Mutating a nanobody against a PepSY domain

The surface covered by this nanobody lay mostly along the beta strands of a PepSY domain-containing protein from Sphingomonadales, and took in neighbouring loops and a little of a helix. It mixed charged, polar and hydrophobic side chains.

Target sequence: MRLMMIGAALCAFAATPALADRPGRGWIPVGALAKVIERQGYHMTKVEADDGHWEGEMTKAGRVYDFHADPRTGRLTKVERDYD

Starting nanobody: EVQLVESGGGLVQPGGSLRLSCAASGRTDDILSMAWFRQAPGQEREFVAGIVWYDGRTLYADSVRGRFTNSRDNSKNTLYLQMNSLRAEDTAVYYCAADEKVDRDRLPEPSEVDYWGQGTLVTVSS

In silico complex, binder last:
């Protein structure tokens, strides 16, 4: 006769939405990031600190783009057109 | 509807040089990055060199670093690949690629490329 123990699955409750991170030490301020983005021909419209980088939205010639930027230099590291 | 047309391929001796061109036309305002890939017989298509369109930063495969140079002419929407110190293993069909996206944290995979050119053959042989 075999006894089988069925372990109960522990359901972790993770209901809280993720909040944007706070800028870290040595990050450029948002105003400086906006200037870096403007030099590339874009206009920043949204920004937050998240996952260790600046990220947000910017526009150029009537198009909207999602971006990631290096937290210390403001250099764009990921850019993708946001199609609505 | 972006069209890419490569040119400049040919036969060259080891140690020689070639310059490839890729002219982009159509809705080029949507292009955020361009790159060169190559495919030798019996091999998968591989990344060679890339350029981010908005800031001009370049990225190179280790096998070509120091020998190949990407550059561009924004007024003509043209990407160039200067290939110096060519070797037999550089023999391949070279493809121009363009994307409406950029991610500098990883090399682009061929399956992620939005637009391809038709290719230009480079043969390096003595």
């Amino acid at each position: 006769m075999r006894l089988m123990m069925i372990g109960a699955a522990l359901c972790a409750f993770a209901a809280t939405p993720a909040l944007a991170d706070r800028p870290g030490r040595g990050w450029i301020p948002v105003g400086a990031l906006a200037k870096v983005i403007e030099r590339q021909g874009y206009h920043m419209t949204k920004v937050e600190a998240d996952d260790g980088h600046w990220e947000g939205e910017m526009t150029k010639a009537g198009r909207v783009y999602d971006f990631h930027a290096d937290p210390r230099t403001g250099r764009l590291t990921k850019v993708e057109r946001d199609y609505d | 509807e972006v069209q890419l047309v490569e040119s400049g391929g040919g036969l060259v001796q080891p140690g020689g040089s070639l310059r490839l061109s890729c002219a982009a036309s159509g809705r080029t305002d949507d292009i955020l990055s361009m790159a060169w890939f190559r495919q030798a017989p019996g091999q998968e298509r591989e990344f060679v060199a890339g350029i981010v369109w908005y800031d001009g930063r370049t990225l190179y495969a280790d096998s070509v670093r120091g020998r190949f140079t990407n550059s561009r002419d924004n007024s003509k929407n043209t990407l160039y690949l200067q290939m110096n110190s060519l070797r037999a293993e550089d023999t391949a069909v070279y493809y121009c690629a363009a994307d409406e996206k950029v991610d500098r944290d990883r090399l682009p995979e061929p399956s992620e490329v939005d637009y391809w050119g038709q290719g230009t053959l480079v043969t390096v042989s003595s």

Residues are numbered sequentially along each chain, with no antibody numbering scheme. All structures were computer models, and every effect on binding was predicted from them rather than measured. Each design was made from the working design, the best so far, and compared with it. Mutations came in pairs, so their separate effects could only be inferred.

D103R and R104Y, both in the nanobody's CDR3 loop, basically pushed predicted binding downward. The pair removed an acid, moved a positive charge and added an aromatic ring. Neither this design nor the starting one could be placed reliably on the target, so no contacts explained the drop.

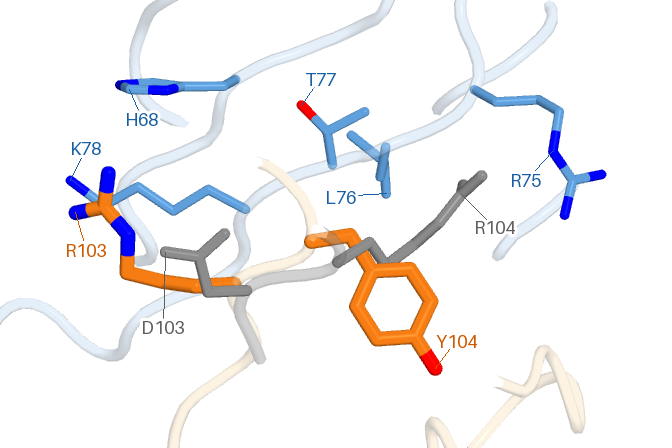
D103R and R104Y near target His68 and Arg75 to Lys78, with old side chains gray, new ones orange and target residues blue. The close-ups each come from a single predicted structure, whose polar contacts are dashed; a bond that most other predictions lack is treated as absent in the text.

D29Y and L32R, in CDR1, were likely a setback for predicted binding. An acid became aromatic and a hydrophobic residue became charged, but the nanobody's position remained uncertain and the cause could not be traced.

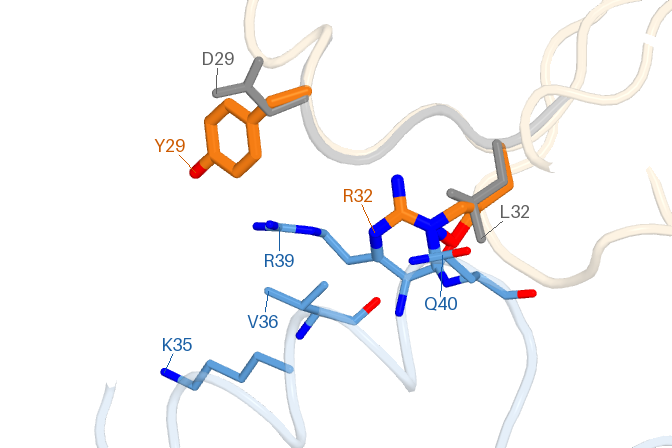
D29Y and L32R near target Lys35, Val36, Arg39 and Gln40, with the old binder laid onto the new pose.

In the model, V102A and R104W appeared to leave the nanobody no better or worse at binding. Shrinking one CDR3 side chain and making another aromatic still gave no dependable pose, and the starting sequence remained the working design.

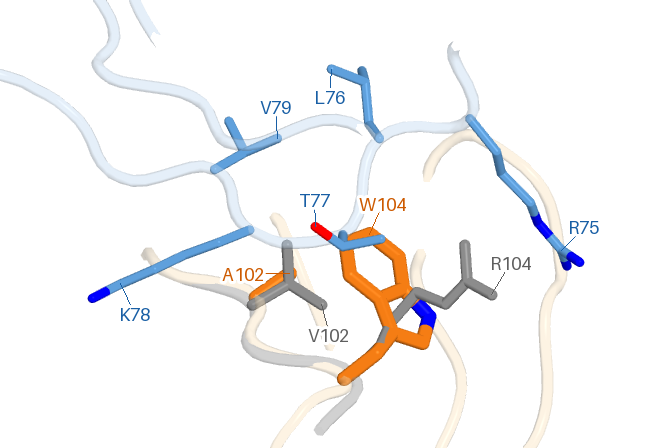
V102A and R104W beside target Arg75 to Val79.

Y54I in CDR2 and D105E in CDR3 pushed predicted binding sharply upward, and a defined interface emerged. The nanobody's Ile54 nestled against target Gln40, Tyr42 and Val79, a largely hydrophobic patch suited to a compact, branched side chain. Its Glu105 hydrogen-bonded to target His68 and Thr77 and lay against Lys78, where a negative charge should be welcome. Either mutation or both could have settled the pose, and the pair entered the working design.

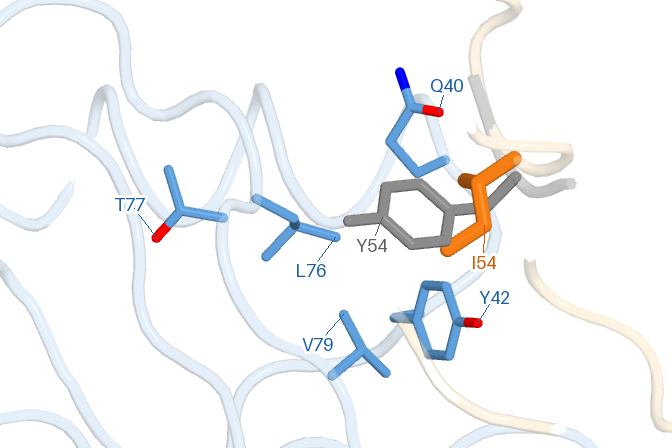
Y54I among target Gln40, Tyr42, Leu76, Thr77 and Val79.

I54T and D55T, in CDR2, were likely a major setback for modelled binding. Thr54 gave up the isoleucine's contacts with target Tyr42 and Val79 and only grazed Gln40, as position 55 did before and after. The nanobody's Arg57 also lost its hydrogen bond to the backbone of target Leu76. Threonine is branched like isoleucine but smaller and polar, so it probably filled the patch poorly.

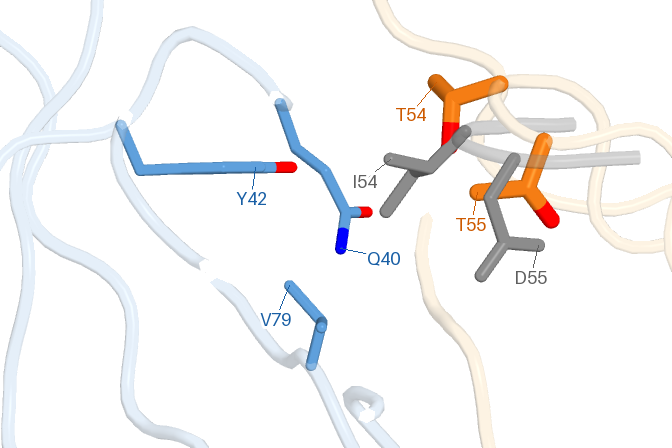
I54T and D55T near target Gln40, Tyr42 and Val79.

In the model, R57Y in CDR2 and P108V in CDR3 appeared to leave the nanobody a weaker binder. Arg57 had hydrogen-bonded to the backbone of target Leu76 while lying against Arg75, a like charge. Tyr57 kept only the contact with Arg75, and the nanobody's Arg104 took over both the hydrogen bond and the awkward charge pairing. The repulsion therefore seemed merely relocated. Position 108 made no lasting contact in either form, though losing proline may have loosened the loop.

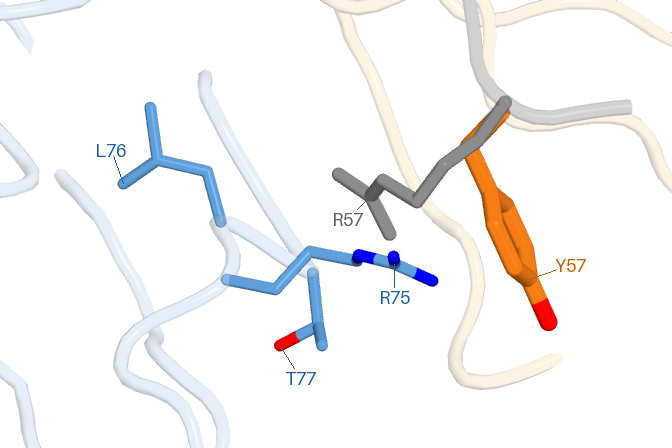
R57Y beside target Arg75, Leu76 and Thr77.

R104L and E109R, in CDR3, basically moved predicted binding upward. Leu104 kept the main-chain hydrogen bond that arginine had made with target Thr77 and added packing against that residue. The nanobody's Asp55 also gained a salt bridge to target Arg75, while position 109 stayed clear of the target. An uncharged side chain plausibly suited this basic stretch better, although an indirect effect of Arg109 could not be excluded. Both mutations were carried forward.

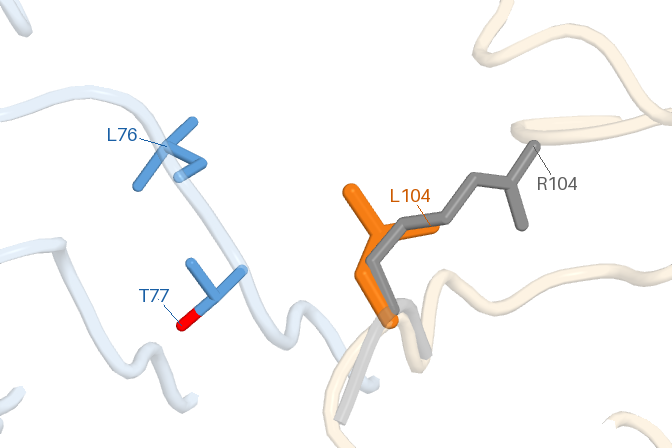
R104L beside target Leu76 and Thr77.

W53L and R57Y, in CDR2, were likely an improvement in predicted binding. Position 53 had no persistent target contact before or after. Tyr57 again rested against target Arg75, giving up the hydrogen bond to Leu76 but removing the like charge. This time position 104 held leucine, so no arginine could step in from there. That may explain why R57Y fared differently, though its partner mutation differed too. Both joined the working design.

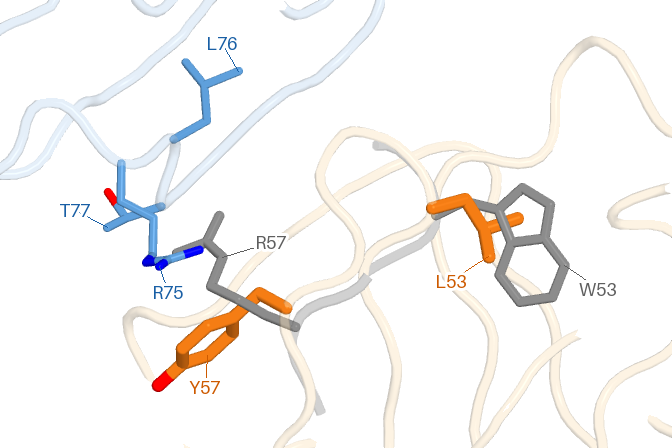
W53L and R57Y with target Arg75, Leu76 and Thr77.

In the model, K101L and V102F, in CDR3, appeared to make the nanobody worse at binding. Lys101 had only brushed target Val79, whereas Leu101 met Glu80. Phe102 kept the valine's main-chain hydrogen bond to Val79 and spread across target Leu76 to Val79. Meanwhile the nanobody's Ile54 lost touch with Leu76 and Val79, and its Leu32 with target Tyr65. The larger ring may have won its contacts by crowding out better ones.

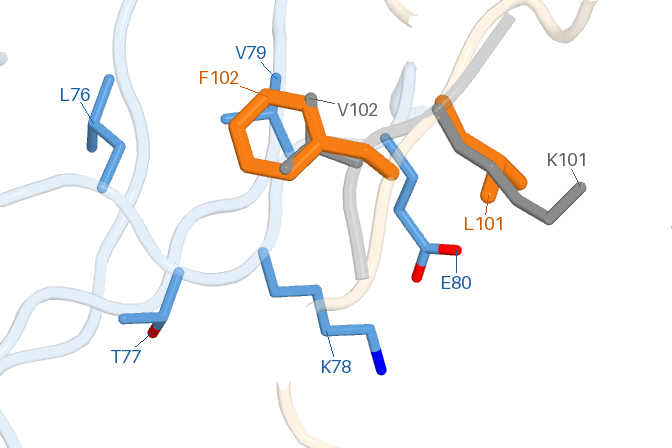
K101L and V102F along target Leu76 to Glu80.

Y57R and L104A pushed predicted binding down. Arg57 regained its hydrogen bond to target Leu76, along with the like charge beside Arg75. Ala104 held the leucine's contacts with target Thr77, but the nanobody's Asp103 and Glu105 came away from Lys78, and Leu32 from Tyr65. The restored bond apparently could not offset the repulsion, the looser fit, or both.

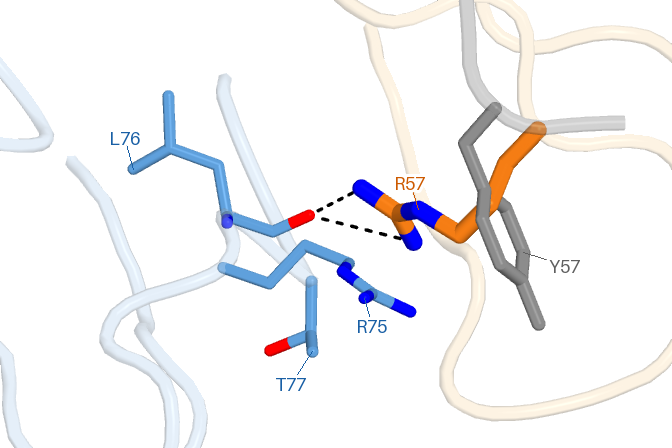
Y57R beside target Arg75, Leu76 and Thr77.

Y57W and D103K were likely a step back for modelled binding. Trp57 leaned on target Arg75 much as tyrosine had. Asp103 had lain against target Lys78, but Lys103 left it and only skimmed Thr77 and Glu80. The nanobody's Glu105 also lost its contact with Lys78, and Leu32 with Tyr65. Replacing an acid with a base beside a target lysine was the more evident liability.

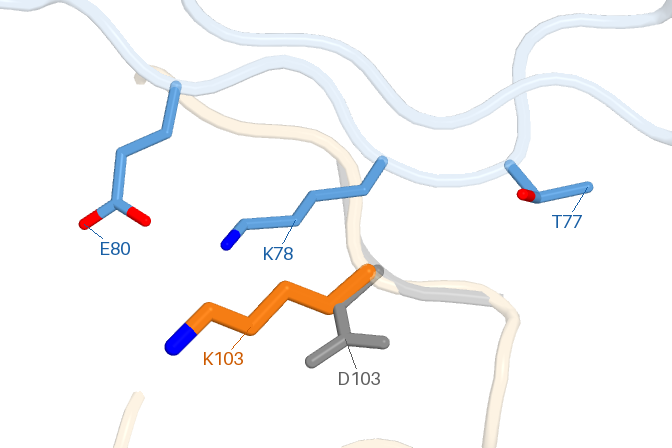
D103K near target Thr77, Lys78 and Glu80.

In the model, K101W and L104A appeared to weaken the nanobody's binding. Trp101 traded the lysine's faint contact with target Val79 for one with Glu80. Ala104 kept the main-chain hydrogen bond to target Thr77 but no longer packed against it, and the nanobody's Leu32 again left Tyr65. Alanine may have been too small to support the fit as leucine did.

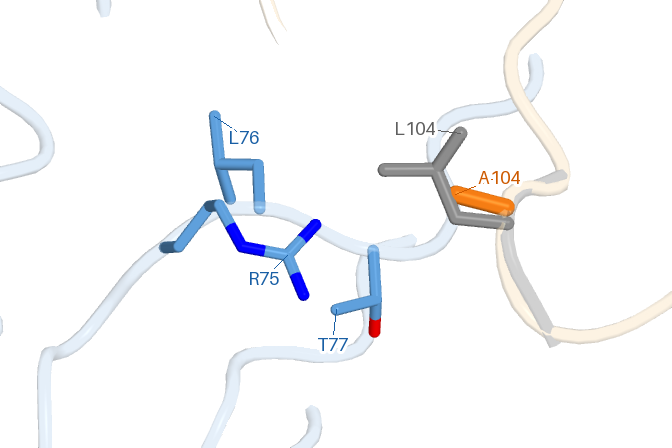
L104A beside target Arg75, Leu76 and Thr77.

D30Y in CDR1 and E105Y in CDR3 basically sent predicted binding steeply downward. Tyr30 still touched target Arg63 but could not form the aspartate's salt bridge. Tyr105 kept the hydrogen bonds to target His68 and Thr77 and added one to His53, though it lost packing against Thr77. Each mutation removed a negative charge next to a basic target residue, Arg63 or Lys78, which probably cost more than the new bond repaid.

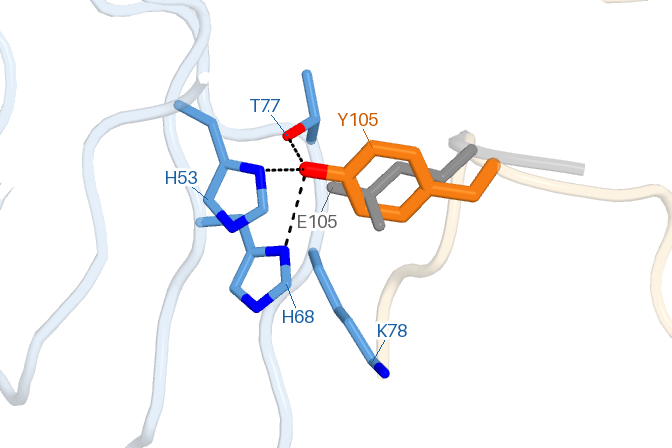
E105Y among target His53, His68, Thr77 and Lys78.

I54R and Y57F were likely a large setback for predicted binding. Arg54 hydrogen-bonded to the backbone of target Gln40, but abandoned the isoleucine's contacts with Tyr42, Leu76 and Val79 and brought its charge close to Lys60. Phe57 stayed against target Arg75, while the nanobody's Leu32 lost Tyr65. The vacated hydrophobic patch seemed a likelier cause than the missing hydroxyl at position 57.

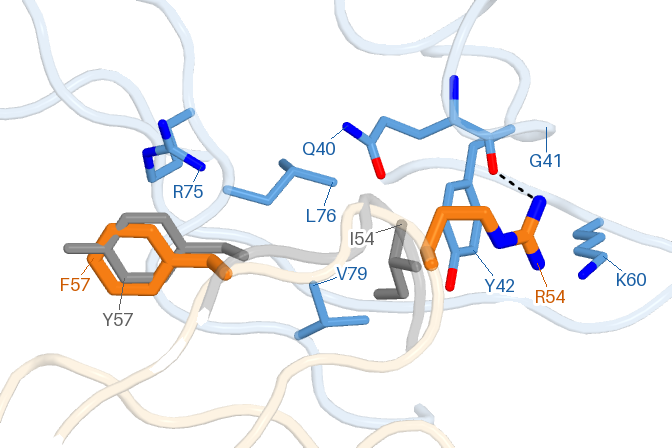
I54R and Y57F with target Gln40, Tyr42, Lys60, Arg75, Leu76 and Val79.

In the model, Y57R and E105D appeared to leave the nanobody binding less well. Arg57 once more paired a hydrogen bond to target Leu76 with a like charge near Arg75. Asp105, one carbon shorter than glutamate, lost the hydrogen bonds to target His68 and Thr77 and scarcely reached His68. The nanobody's Val102 also lost packing with Val79, and Leu32 with Tyr65. Since position 105 stayed acidic, reach seemed to matter there as well as charge.

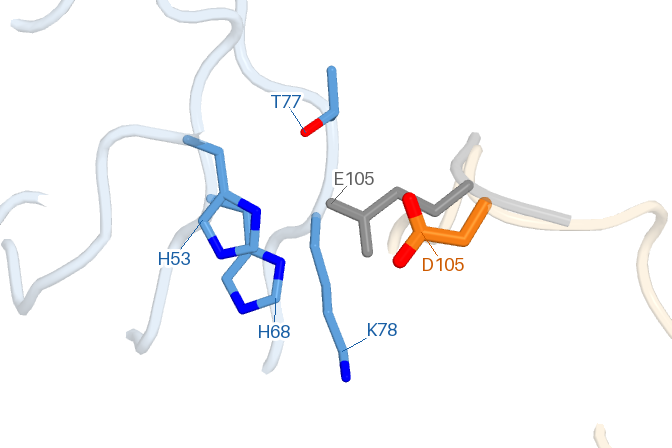
E105D near target His53, His68, Thr77 and Lys78.

I54L and Y57D pushed predicted binding far downward. Of the isoleucine's target partners, Leu54 retained only Tyr42, suggesting that shape mattered as well as hydrophobicity. Asp57 touched target Arg75, as tyrosine had, without forming the salt bridge that opposite charges might promise. The nanobody's Leu32 again parted from Tyr65.

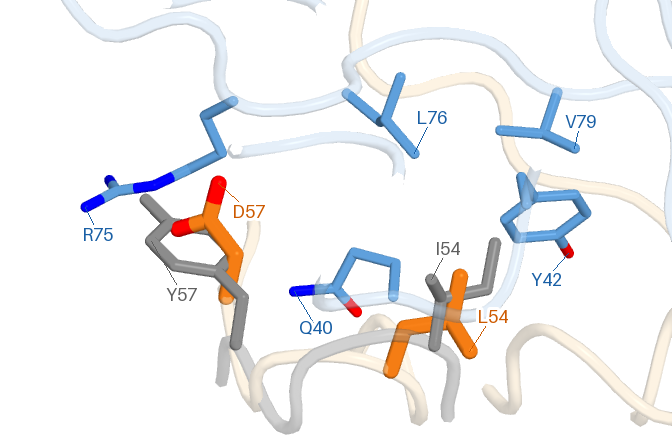
I54L and Y57D with target Gln40, Tyr42, Arg75, Leu76 and Val79.

K101R and L104E were likely a setback for computed binding. Arg101 shifted from the lysine's light touch on target Val79 to Glu80. Glu104 kept the main-chain bond to target Thr77 and exchanged the leucine's packing for a salt bridge with Arg75. However, the nanobody's Ile54 lost Leu76, Val102 lost packing with Val79, and Glu105 lost its hydrogen bond to Thr77. The new charge pair may have pulled the loop out of its better fit.

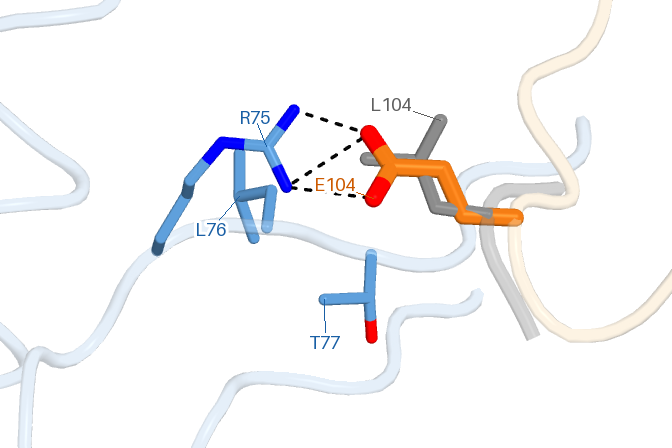
L104E beside target Arg75, Leu76 and Thr77.

The best design overall carried W53L, Y54I, R57Y, R104L, D105E and E109R. It had a confidently modelled interface and was predicted to bind far better than the start.

Final nanobody: EVQLVESGGGLVQPGGSLRLSCAASGRTDDILSMAWFRQAPGQEREFVAGIVLIDGYTLYADSVRGRFTNSRDNSKNTLYLQMNSLRAEDTAVYYCAADEKVDLERLPRPSEVDYWGQGTLVTVSS

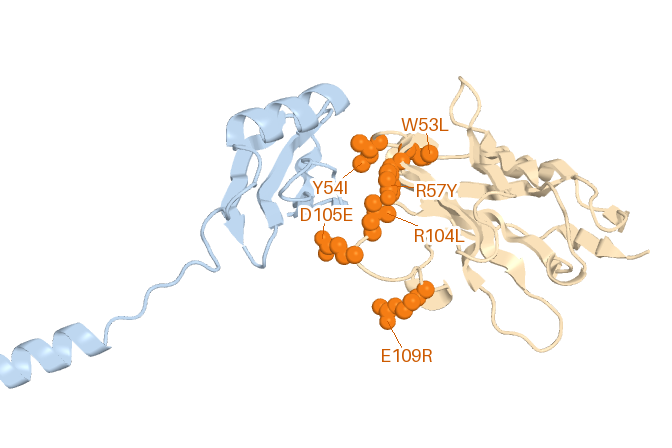
The final complex, with the target pale blue, the nanobody pale orange and side chains that differ from the start as orange spheres.

The predictions favored a binder that ran along the target's strand at Thr77 to Val79, making main-chain hydrogen bonds from positions 102 and 104, with moderate hydrophobic side chains there, valine and leucine. They favored isoleucine at 54 against target Gln40, Tyr42, Leu76 and Val79, and Leu32 against Tyr65 and Val79. Around these sat the nanobody's acids: Glu105, long enough to reach target His68 and Thr77, Asp103 by Lys78, Asp30 paired with Arg63, and Asp55 with Arg75. Tyrosine at 57 was preferred against Arg75 in the design that also had leucine at 53 and 104.

With the caution that no mutation was tested alone, the predictions argued against threonine, arginine or even leucine at 54, a bulky ring at 102, replacing Lys101, and shortening or neutralizing Glu105. They also disfavored positive charges facing target Arg75 or Lys78, although the nanobody's Arg106 remained near Lys78 and was never varied. An extra hydrogen bond or salt bridge was generally not favored when it came at the expense of existing packing.